# Mutating an antibody Fv against an MftR C-terminal domain-containing protein

Target, from Mycobacteriaceae: MDSTFRFLGADAAELLDEFLGRRHPDLRERVRRSGTVPASDAELIMVALSEELTNNLDEDWEPAGYGRTVSAVMAAFNRTRIAEWP

Starting Fv: VH: EVQLQQSGAELVKPGASVKLSCTASGFTSKGKAMHWVKQRPEQGLEWIGRIDPSSGSTKYDPKFQGKATITADTSSNAAYLQLSSLTSEDTAVYFCARLLPDEDYWGQGTLVTVSS VL: DIVLTQSPASLAVSLGQRATISCRASESVSYLLINLLHWYQQKPGQPPKLLIYRASTLASGIPTRFSGSGSRTDFTLTINPVEADDVATYYCQQVRGGLRAFGGGTKLEIK

This is the structural model for those sequences.
């Protein structure tokens, strides 16, 4: 998996990189250092995004506000993850 | 402290309609949505639907579409459940509830008895 | 739509022992790795009360002898140790697209 996340598009890739730098700096540095995202780190990224999403759900347990952005990035990231490691 | 006060028991005939009320009082109204839940005697819980009183938006379990109508009045901080074309299957306790992520508040329930 | 099957329908457990209650969904209740499955307790003559949300997170004021586990389709509520105050019916609930559905319930009695 491309460690620059360019497959997400420029805005989503920048958001994911900023999010990882803020919430998971060691993971971000490991991924940047290796130049690729292995399956295990992609799973950790999914868990991190899921945690962020849980803090941005409404009373119906649906994405709201920033949560809509997180869910969209997460869904796009997961589509590539599933395609790469079926 | 949040309290949900429900209207009193109803004894109604088959084919009639009934309208139940639930009035919220106390501090936390931030949840805003009001849910309705049915429980037949010695039976499990059935979610009917909910209303967001600020927008008037409703969601229903498909089983209750055409049977139940949920409305709200923000000025009185109340929600209502109307049940139409009553049958014996509608004999139940009806709860109102606010269902927040890590806490919930329930009324004590309103018994509706449908008897010929 | 998702069907929730709880088992057993009833159980009797001695004070101080472990109670285990199962909830199985006919399809995954996960939304982007979030398990949208909750547990409620209903004591006789009372309204329901939230115990656990998102499969494993305790609701406000719930004692740690209650715990939840599982993911996707298979979920467990564990009460350890069981106390007299735990006589109740326990319901799982799933949320999907803002719609909610309860399981059929599991009645816990003290033996």
């Amino acid at each position: 998996m491309d460690s620059t996340f360019r497959f997400l598009g420029a805005d989503a890739a920048e958001l994911l990189d900023e999010f990882l730098g803020r919430r998971h700096p060691d993971l971000r540095e490991r991924v940047r250092r290796s130049g690729t995202v292995p399956a295990s780190d992609a799973e950790l990224i999914m868990v991190a995004l899921s945690e962020e999403l849980t803090n941005n759900l409404d009373e119906d347990w649906e994405p709201a506000g920033y949560g809509r952005t997180v869910s969209a990035v997460m869904a796009a990231f997961n589509r590539t993850r599933i395609a790469e490691w079926p | 402290e949040v309290q949900l006060q429900q209207s009193g028991a109803e004894l109604v005939k088959p084919g009639a309609s009934v309208k139940l009320s639930c009035t919220a009082s106390g501090f936390t109204s931030k949840g805003k949505a009001m849910h309705w839940v049915k429980q037949r005697p010695e039976q499990g819980l059935e979610w009917i639907g909910r209303i967001d009183p600020s927008s008037g938006s409703t969601k229903y379990d498909p089983k209750f579409q055409g049977k139940a109508t949920i409305t709200a009045d923000t000025s009185s901080n109340a929600a209502y459940l109307q049940l139409s074309s009553l049958t014996s299957e509608d004999t139940a306790v009806y709860f109102c509830a606010r269902l927040l992520p890590d806490e919930d508040y329930w009324g004590q329930g309103t018994l509706v008895t449908v008897s010929s | 739509d998702i069907v929730l099957t709880q088992s057993p329908a009833s159980l009797a457990v001695s004070l101080g022992q472990r109670a285990t209650i199962s909830c199985r969904a006919s399809e995954s209740v996960s939304y982007l790795l979030i398990n949208l499955l909750h547990w409620y307790q209903q004591k006789p003559g009372q309204p329901p009360k939230l115990l656990i949300y998102r499969a494993s997170t305790l609701a406000s004021g719930i004692p740690t002898r209650f715990s939840g586990s599982g993911s996707r389709t298979d979920f467990t509520l564990t009460i350890n140790p069981v106390e007299a105050d735990d006589v109740a019916t326990y319901y799982c609930q799933q949320v999907r697209g803002g719609l909610r559905a309860f399981g059929g319930g599991t009645k816990l009695e003290i033996k």

The site comprised helical residues, including Met46, Ser50, Leu53, Thr54, Ser71 and Met74, and an acidic loop containing Glu59, Asp60, Trp61, Glu62 and Pro63. CDR-L1 lay against the helices, while both antibody chains met the loop.

Every structure and effect described here was predicted, and none was measured. Numbering is sequential along each chain; binder residues are marked VH or VL, and unmarked residues belong to the target. Each variant was built on and compared with the best design so far.

## VH glutamate 103 to proline and VL leucine 32 to glutamine

Mutating VH glutamate 103 to proline and VL leucine 32 to glutamine appeared to leave predicted binding unaffected. VH position 103, in CDR-H3, made no steady contact either way. VL Gln32 still lay against Leu53, Ser71 and Met74 and added hydrogen bonds to Ser71. Elsewhere, VL Tyr31 gained a hydrogen bond to Ser71, and VL His38 lost its bond to Trp61. Neither mutation was kept.

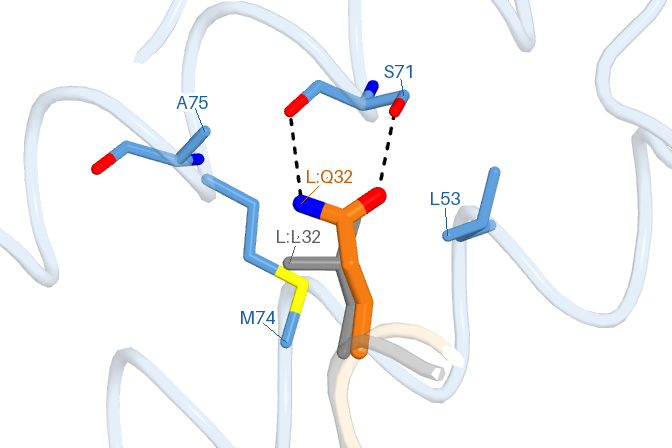
VL leucine 32 (gray) to glutamine (orange), with target residues Leu53, Ser71, Met74 and Ala75 in blue. These views use one predicted model apiece and draw its polar contacts as dashes; only those that persist from model to model count as bonds in the text.

## VH glutamate 103 to proline

With VH glutamate 103 to proline alone, the binder was predicted to bind less avidly. The same hydrogen bond changes recurred at VL Tyr31 and VL His38. Proline restricts the backbone, so it may have acted indirectly through CDR-H3. It was not retained.

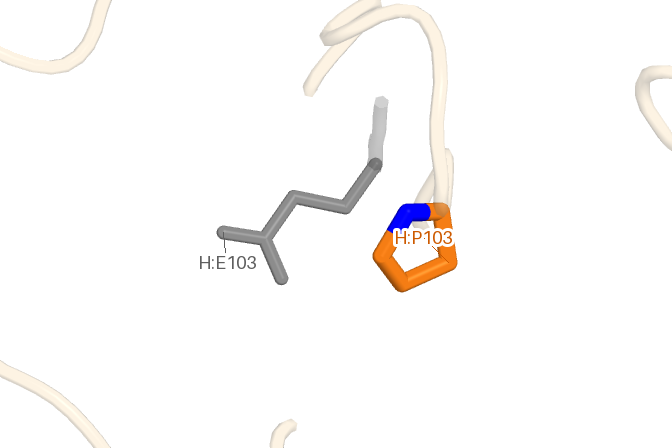
VH glutamate 103 to proline, with no target residue close enough to draw.

## VH alanine 33 to leucine and VH glutamate 103 to proline

Once VH alanine 33 to leucine and VH glutamate 103 to proline were introduced, the modeled interaction strengthened. In CDR-H1, VH Leu33 preserved the backbone hydrogen bond to Glu59 and also rested against that residue. Because the proline alone had been unfavorable, this extra packing was the likelier source of the gain. Both mutations were carried forward.

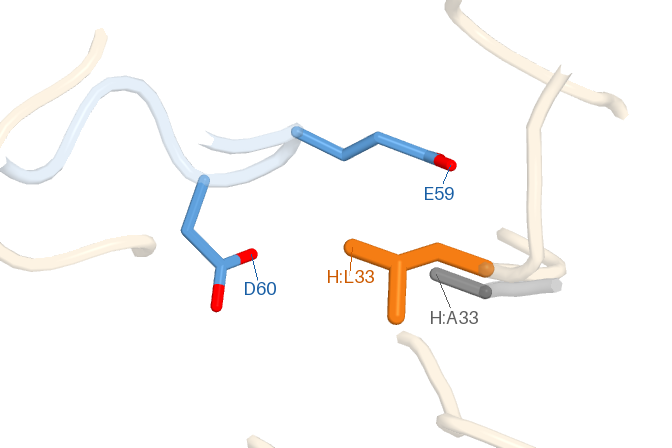
VH alanine 33 to leucine, beside Glu59 and Asp60.

## VL tyrosine 53 to aspartate

The VL tyrosine 53 to aspartate variant was predicted to bind about as strongly. Both residues at this framework position only grazed Trp61. VH Leu100 and VH Pro101 gained contacts with the target loop, while VL Leu32 and VL His38 lost hydrogen bonds, perhaps an even trade. Tyrosine stayed.

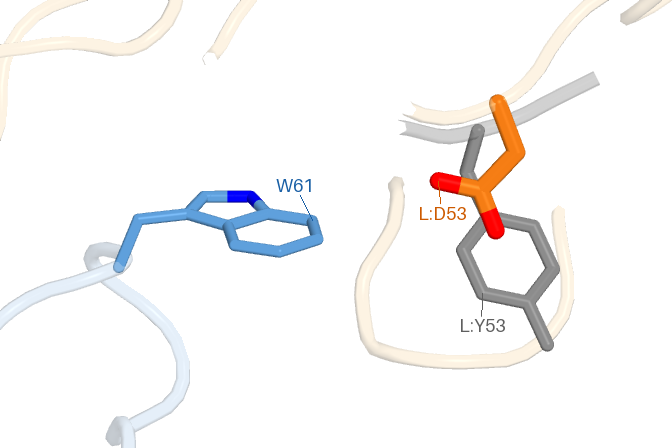
VL tyrosine 53 to aspartate, near Trp61.

## VH leucine 100 to valine

The VH leucine 100 to valine variant tied on predicted affinity. Leucine had leaned on Glu59, which the shorter valine scarcely reached, suggesting that this CDR-H3 contact contributed little. Leucine remained.

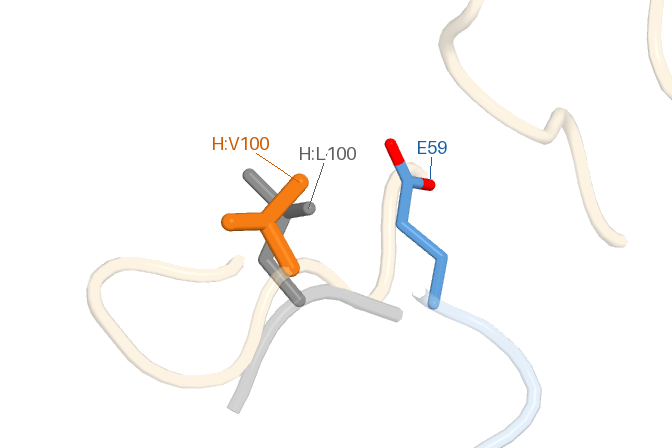
VH leucine 100 to valine, beside Glu59.

## VL tyrosine 31 to leucine and VL histidine 38 to valine

Modeled together, VL tyrosine 31 to leucine and VL histidine 38 to valine appeared to impair binding. VL Leu31 kept contact with Pro63 but not Leu53, and VL Val38 lost histidine's packing and hydrogen bond with Trp61. VL Leu32 also lost its contacts with Ser50, Leu53 and Ser71. The smaller side chains seemingly loosened CDR-L1, though neither could be blamed individually. Both were discarded.

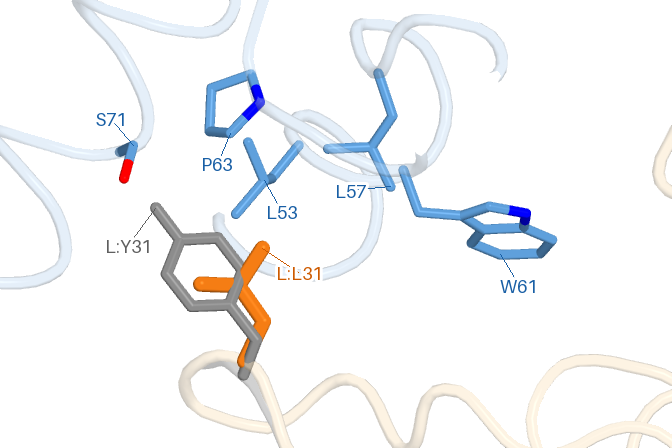
VL tyrosine 31 to leucine, among Leu53, Trp61, Pro63 and Ser71.

## VL glycine 97 to arginine

With VL glycine 97 to arginine, the binder was expected to bind much as before. This CDR-L3 position lost its backbone hydrogen bond to Glu62, and arginine formed no salt bridge despite the neighboring negative charge. It was set aside.

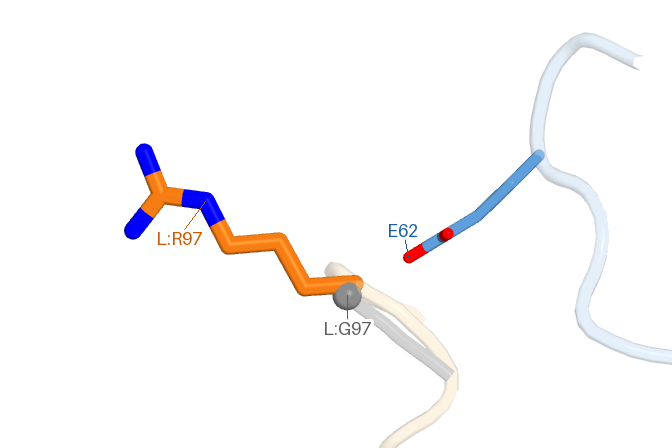
VL glycine 97 to arginine, near Glu62.

## VL glycine 98 to alanine

After VL glycine 98 to alanine was introduced, the computed interaction persisted at about the same strength. Alanine traded a backbone hydrogen bond to Glu62 for packing against Asp60 and Glu62, while VH Lys59 lost its salt bridge to Asp60. Glycine was retained.

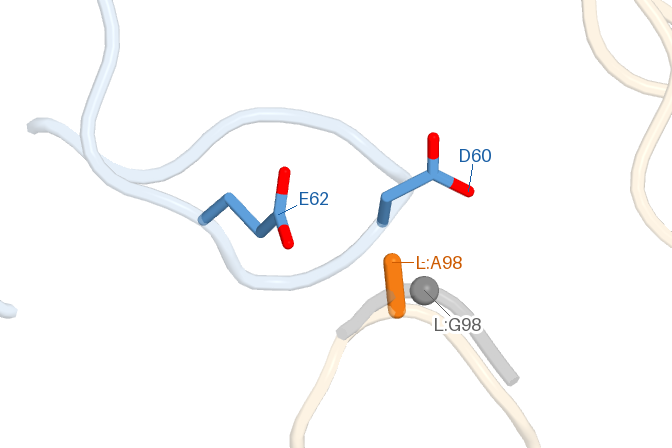
VL glycine 98 to alanine, beside Asp60 and Glu62.

## VL leucine 32 to glutamine

The VL leucine 32 to glutamine variant was predicted to bind more strongly. Glutamine gave up contact with Ala75 but kept the backbone hydrogen bond to Ser50 and the packing against Leu53, Ser71 and Met74. Its amide also bonded to the side chain and backbone of Ser71, apparently outweighing the loss of the VL His38 bond to Trp61. The mutation was carried forward.

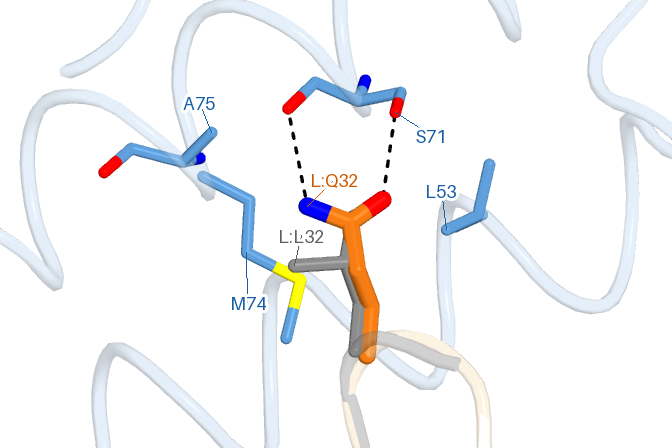
VL leucine 32 to glutamine, among Leu53, Ser71, Met74 and Ala75.

## VL glutamine 32 to asparagine

The VL glutamine 32 to asparagine variant lost heavily on predicted affinity. One methylene shorter, asparagine still hydrogen-bonded to the Ser71 side chain but lost the backbone bond and packing there. VL Gly98 regained its bond to Glu62, to little apparent benefit. Reach seemed to matter, and glutamine stayed.

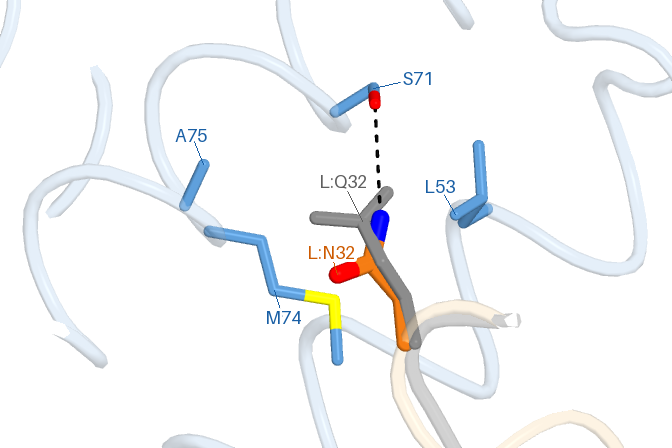
VL glutamine 32 to asparagine, among Leu53, Ser71, Met74 and Ala75.

## VL serine 30 to threonine

In the model, VL serine 30 to threonine appeared to enhance binding. Neither residue touched the target steadily, and neighboring VL Tyr31 lost contact with Leu53, so the contacts did not explain the gain. Threonine was carried forward.

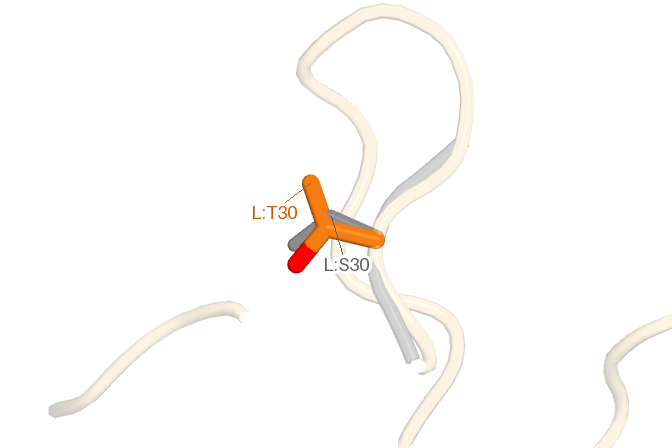
VL serine 30 to threonine, with no target residue close enough to draw.

## VL glutamine 32 to methionine

With VL glutamine 32 to methionine, the binder was expected to bind about as avidly as before. Methionine lost the contacts with Ser71 but fitted against Leu53, Met74 and Ala75. A long, unbranched side chain could apparently succeed here through either hydrogen bonding or nonpolar packing. Glutamine was kept.

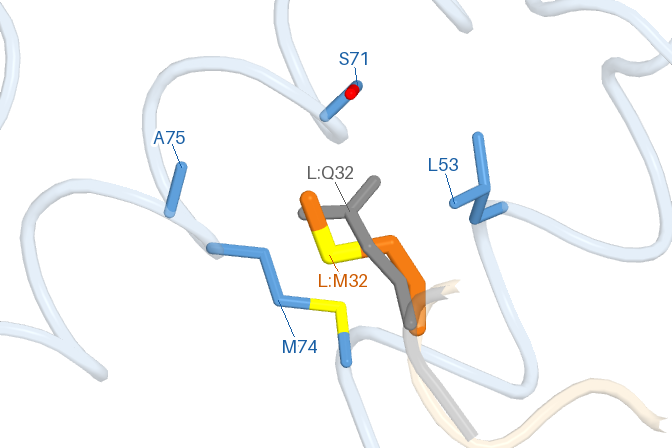
VL glutamine 32 to methionine, among Leu53, Ser71, Met74 and Ala75.

## VH leucine 33 to phenylalanine and VH arginine 50 to leucine

Once VH leucine 33 to phenylalanine and VH arginine 50 to leucine were introduced, the modeled interaction weakened sharply. The Fv adopted a different pose, with VH Phe33 against Arg23 and Asn55 instead of Glu59. In CDR-H2, uncharged VH Leu50 could not form the salt bridge to Asp60 and only brushed Asn55. Added bulk, lost charge or both may have dislodged the binder. Both mutations were rejected.

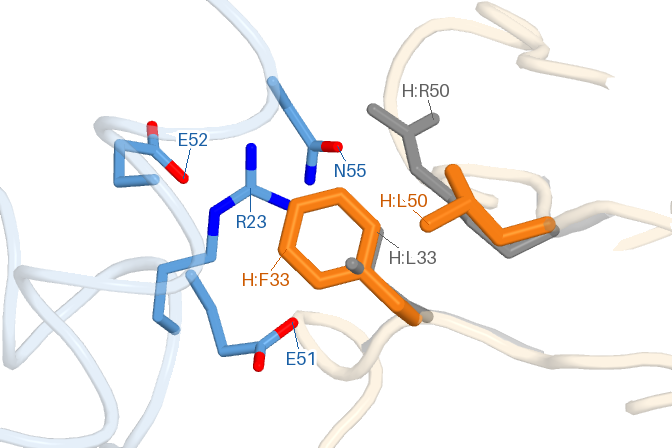
VH leucine 33 to phenylalanine and VH arginine 50 to leucine, with the old binder laid onto the new pose near Arg23, Glu51, Glu52 and Asn55.

## VL glutamine 32 to tryptophan

The VL glutamine 32 to tryptophan variant was predicted to bind less strongly. The indole lay against Met46, Met74, Ala75 and Asn78, and the hydrogen bonds to Ser50 and Ser71 disappeared. VL Tyr31 regained Leu53, but VL Leu33 lost Met46 and Met74, suggesting that the large ring displaced its neighbor. It was not kept.

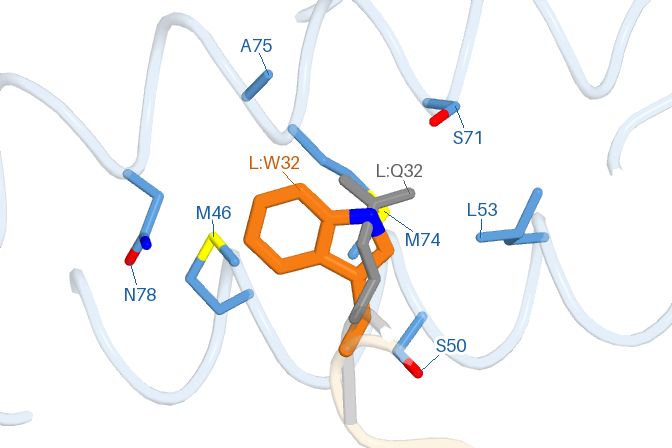
VL glutamine 32 to tryptophan, among Met46, Ser50, Leu53, Ser71, Met74, Ala75 and Asn78.

## VL tyrosine 31 to phenylalanine

The VL tyrosine 31 to phenylalanine variant won on predicted affinity. The ring stayed against Pro63, while removing the hydroxyl eliminated a hydrogen bond to Ser71. That bond may not have repaid the cost of stripping water from the hydroxyl, particularly with VL Gln32 already engaging Ser71. Phenylalanine was carried forward.

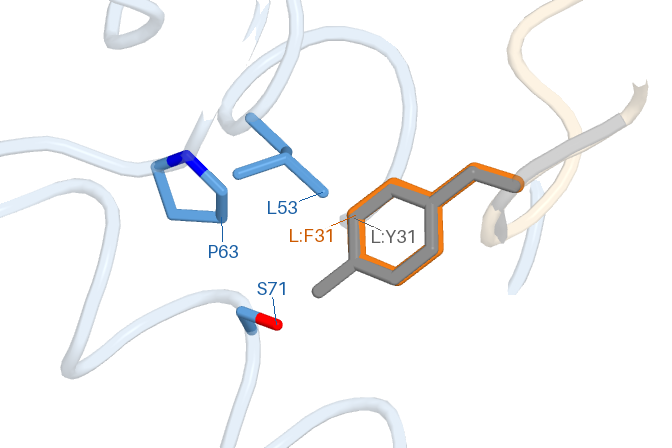
VL tyrosine 31 to phenylalanine, near Leu53, Pro63 and Ser71.

## VL arginine 100 to isoleucine

When modeled, VL arginine 100 to isoleucine appeared to impair binding. Arginine had reached from CDR-L3 to hydrogen-bond with the Glu59 backbone, whereas isoleucine made no steady contact. A long, positively charged donor presumably suited this acidic loop better, and arginine stayed.

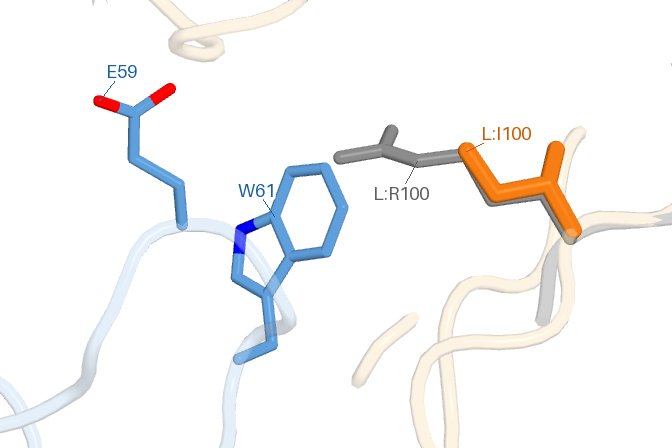
VL arginine 100 to isoleucine, near Glu59 and Trp61.

## VL glycine 97 to proline and VL glycine 98 to arginine

With VL glycine 97 to proline and VL glycine 98 to arginine, the binder was predicted to bind about as before. The glycines had only skimmed the target loop. Proline settled against Glu62, but arginine hardly met it and formed no salt bridge. Neither was adopted.

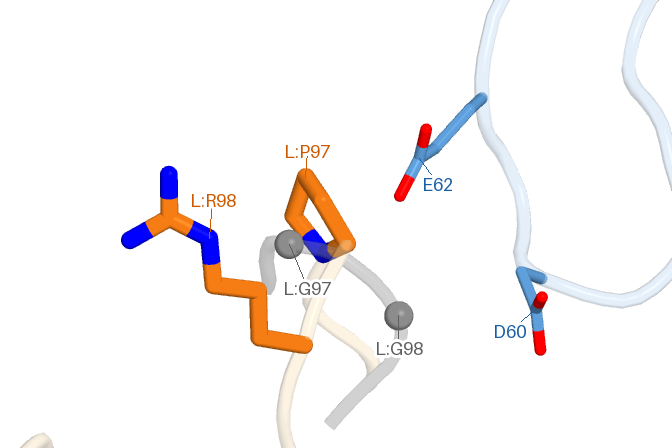
VL glycine 97 to proline and VL glycine 98 to arginine, near Asp60 and Glu62.

## VH leucine 33 to glutamine

After VH leucine 33 to glutamine was introduced, the computed interaction remained essentially unaltered. Glutamine preserved the backbone hydrogen bond and packing at Glu59 and added a hydrogen bond to Asp60. Covering Glu59 seemed to matter more than polarity. Leucine was retained.

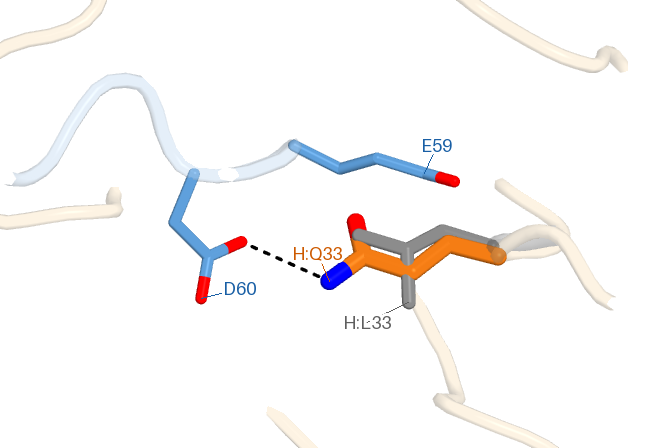
VH leucine 33 to glutamine, beside Glu59 and Asp60.

## The final design and the target's preferences

The best design overall carried VH Leu33 and Pro103 with VL Thr30, Phe31 and Gln32. It was predicted to bind far more strongly than the starting Fv, with a confidently modeled interface.

Final Fv: VH: EVQLQQSGAELVKPGASVKLSCTASGFTSKGKLMHWVKQRPEQGLEWIGRIDPSSGSTKYDPKFQGKATITADTSSNAAYLQLSSLTSEDTAVYFCARLLPDPDYWGQGTLVTVSS VL: DIVLTQSPASLAVSLGQRATISCRASESVTFQLINLLHWYQQKPGQPPKLLIYRASTLASGIPTRFSGSGSRTDFTLTINPVEADDVATYYCQQVRGGLRAFGGGTKLEIK

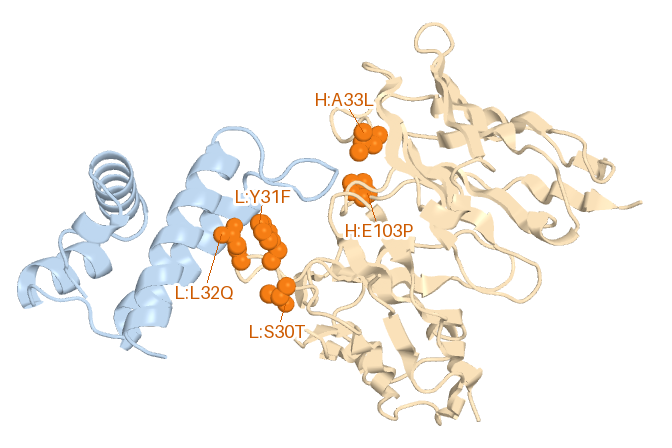
The final complex, with the target pale blue, the binder pale orange and side chains differing from the start as orange spheres.

On the helices, the predictions favored a long, unbranched side chain at VL 32, glutamine or methionine, over shorter asparagine or bulky tryptophan. Beside it, they preferred phenylalanine to tyrosine at VL 31, against Pro63, and threonine to serine at VL 30. VL Leu33 and VL Ile34 supplied further nonpolar packing, although neither was varied.

At the acidic loop, the predictions favored leucine or glutamine at VH 33 against Glu59, and arginine at VL 100 to reach its backbone. VH Arg50 and VH Lys59 provided salt bridges, while VH Pro101 and VL Leu36, His38, Arg54 and Val95 surrounded Trp61. Adding arginine at VL 97 or 98 brought no predicted benefit. The paired changes to avoid, on this computed evidence, were shrinking VL 31 and VL 38 together, and combining an aromatic ring at VH 33 with loss of the charge at VH 50.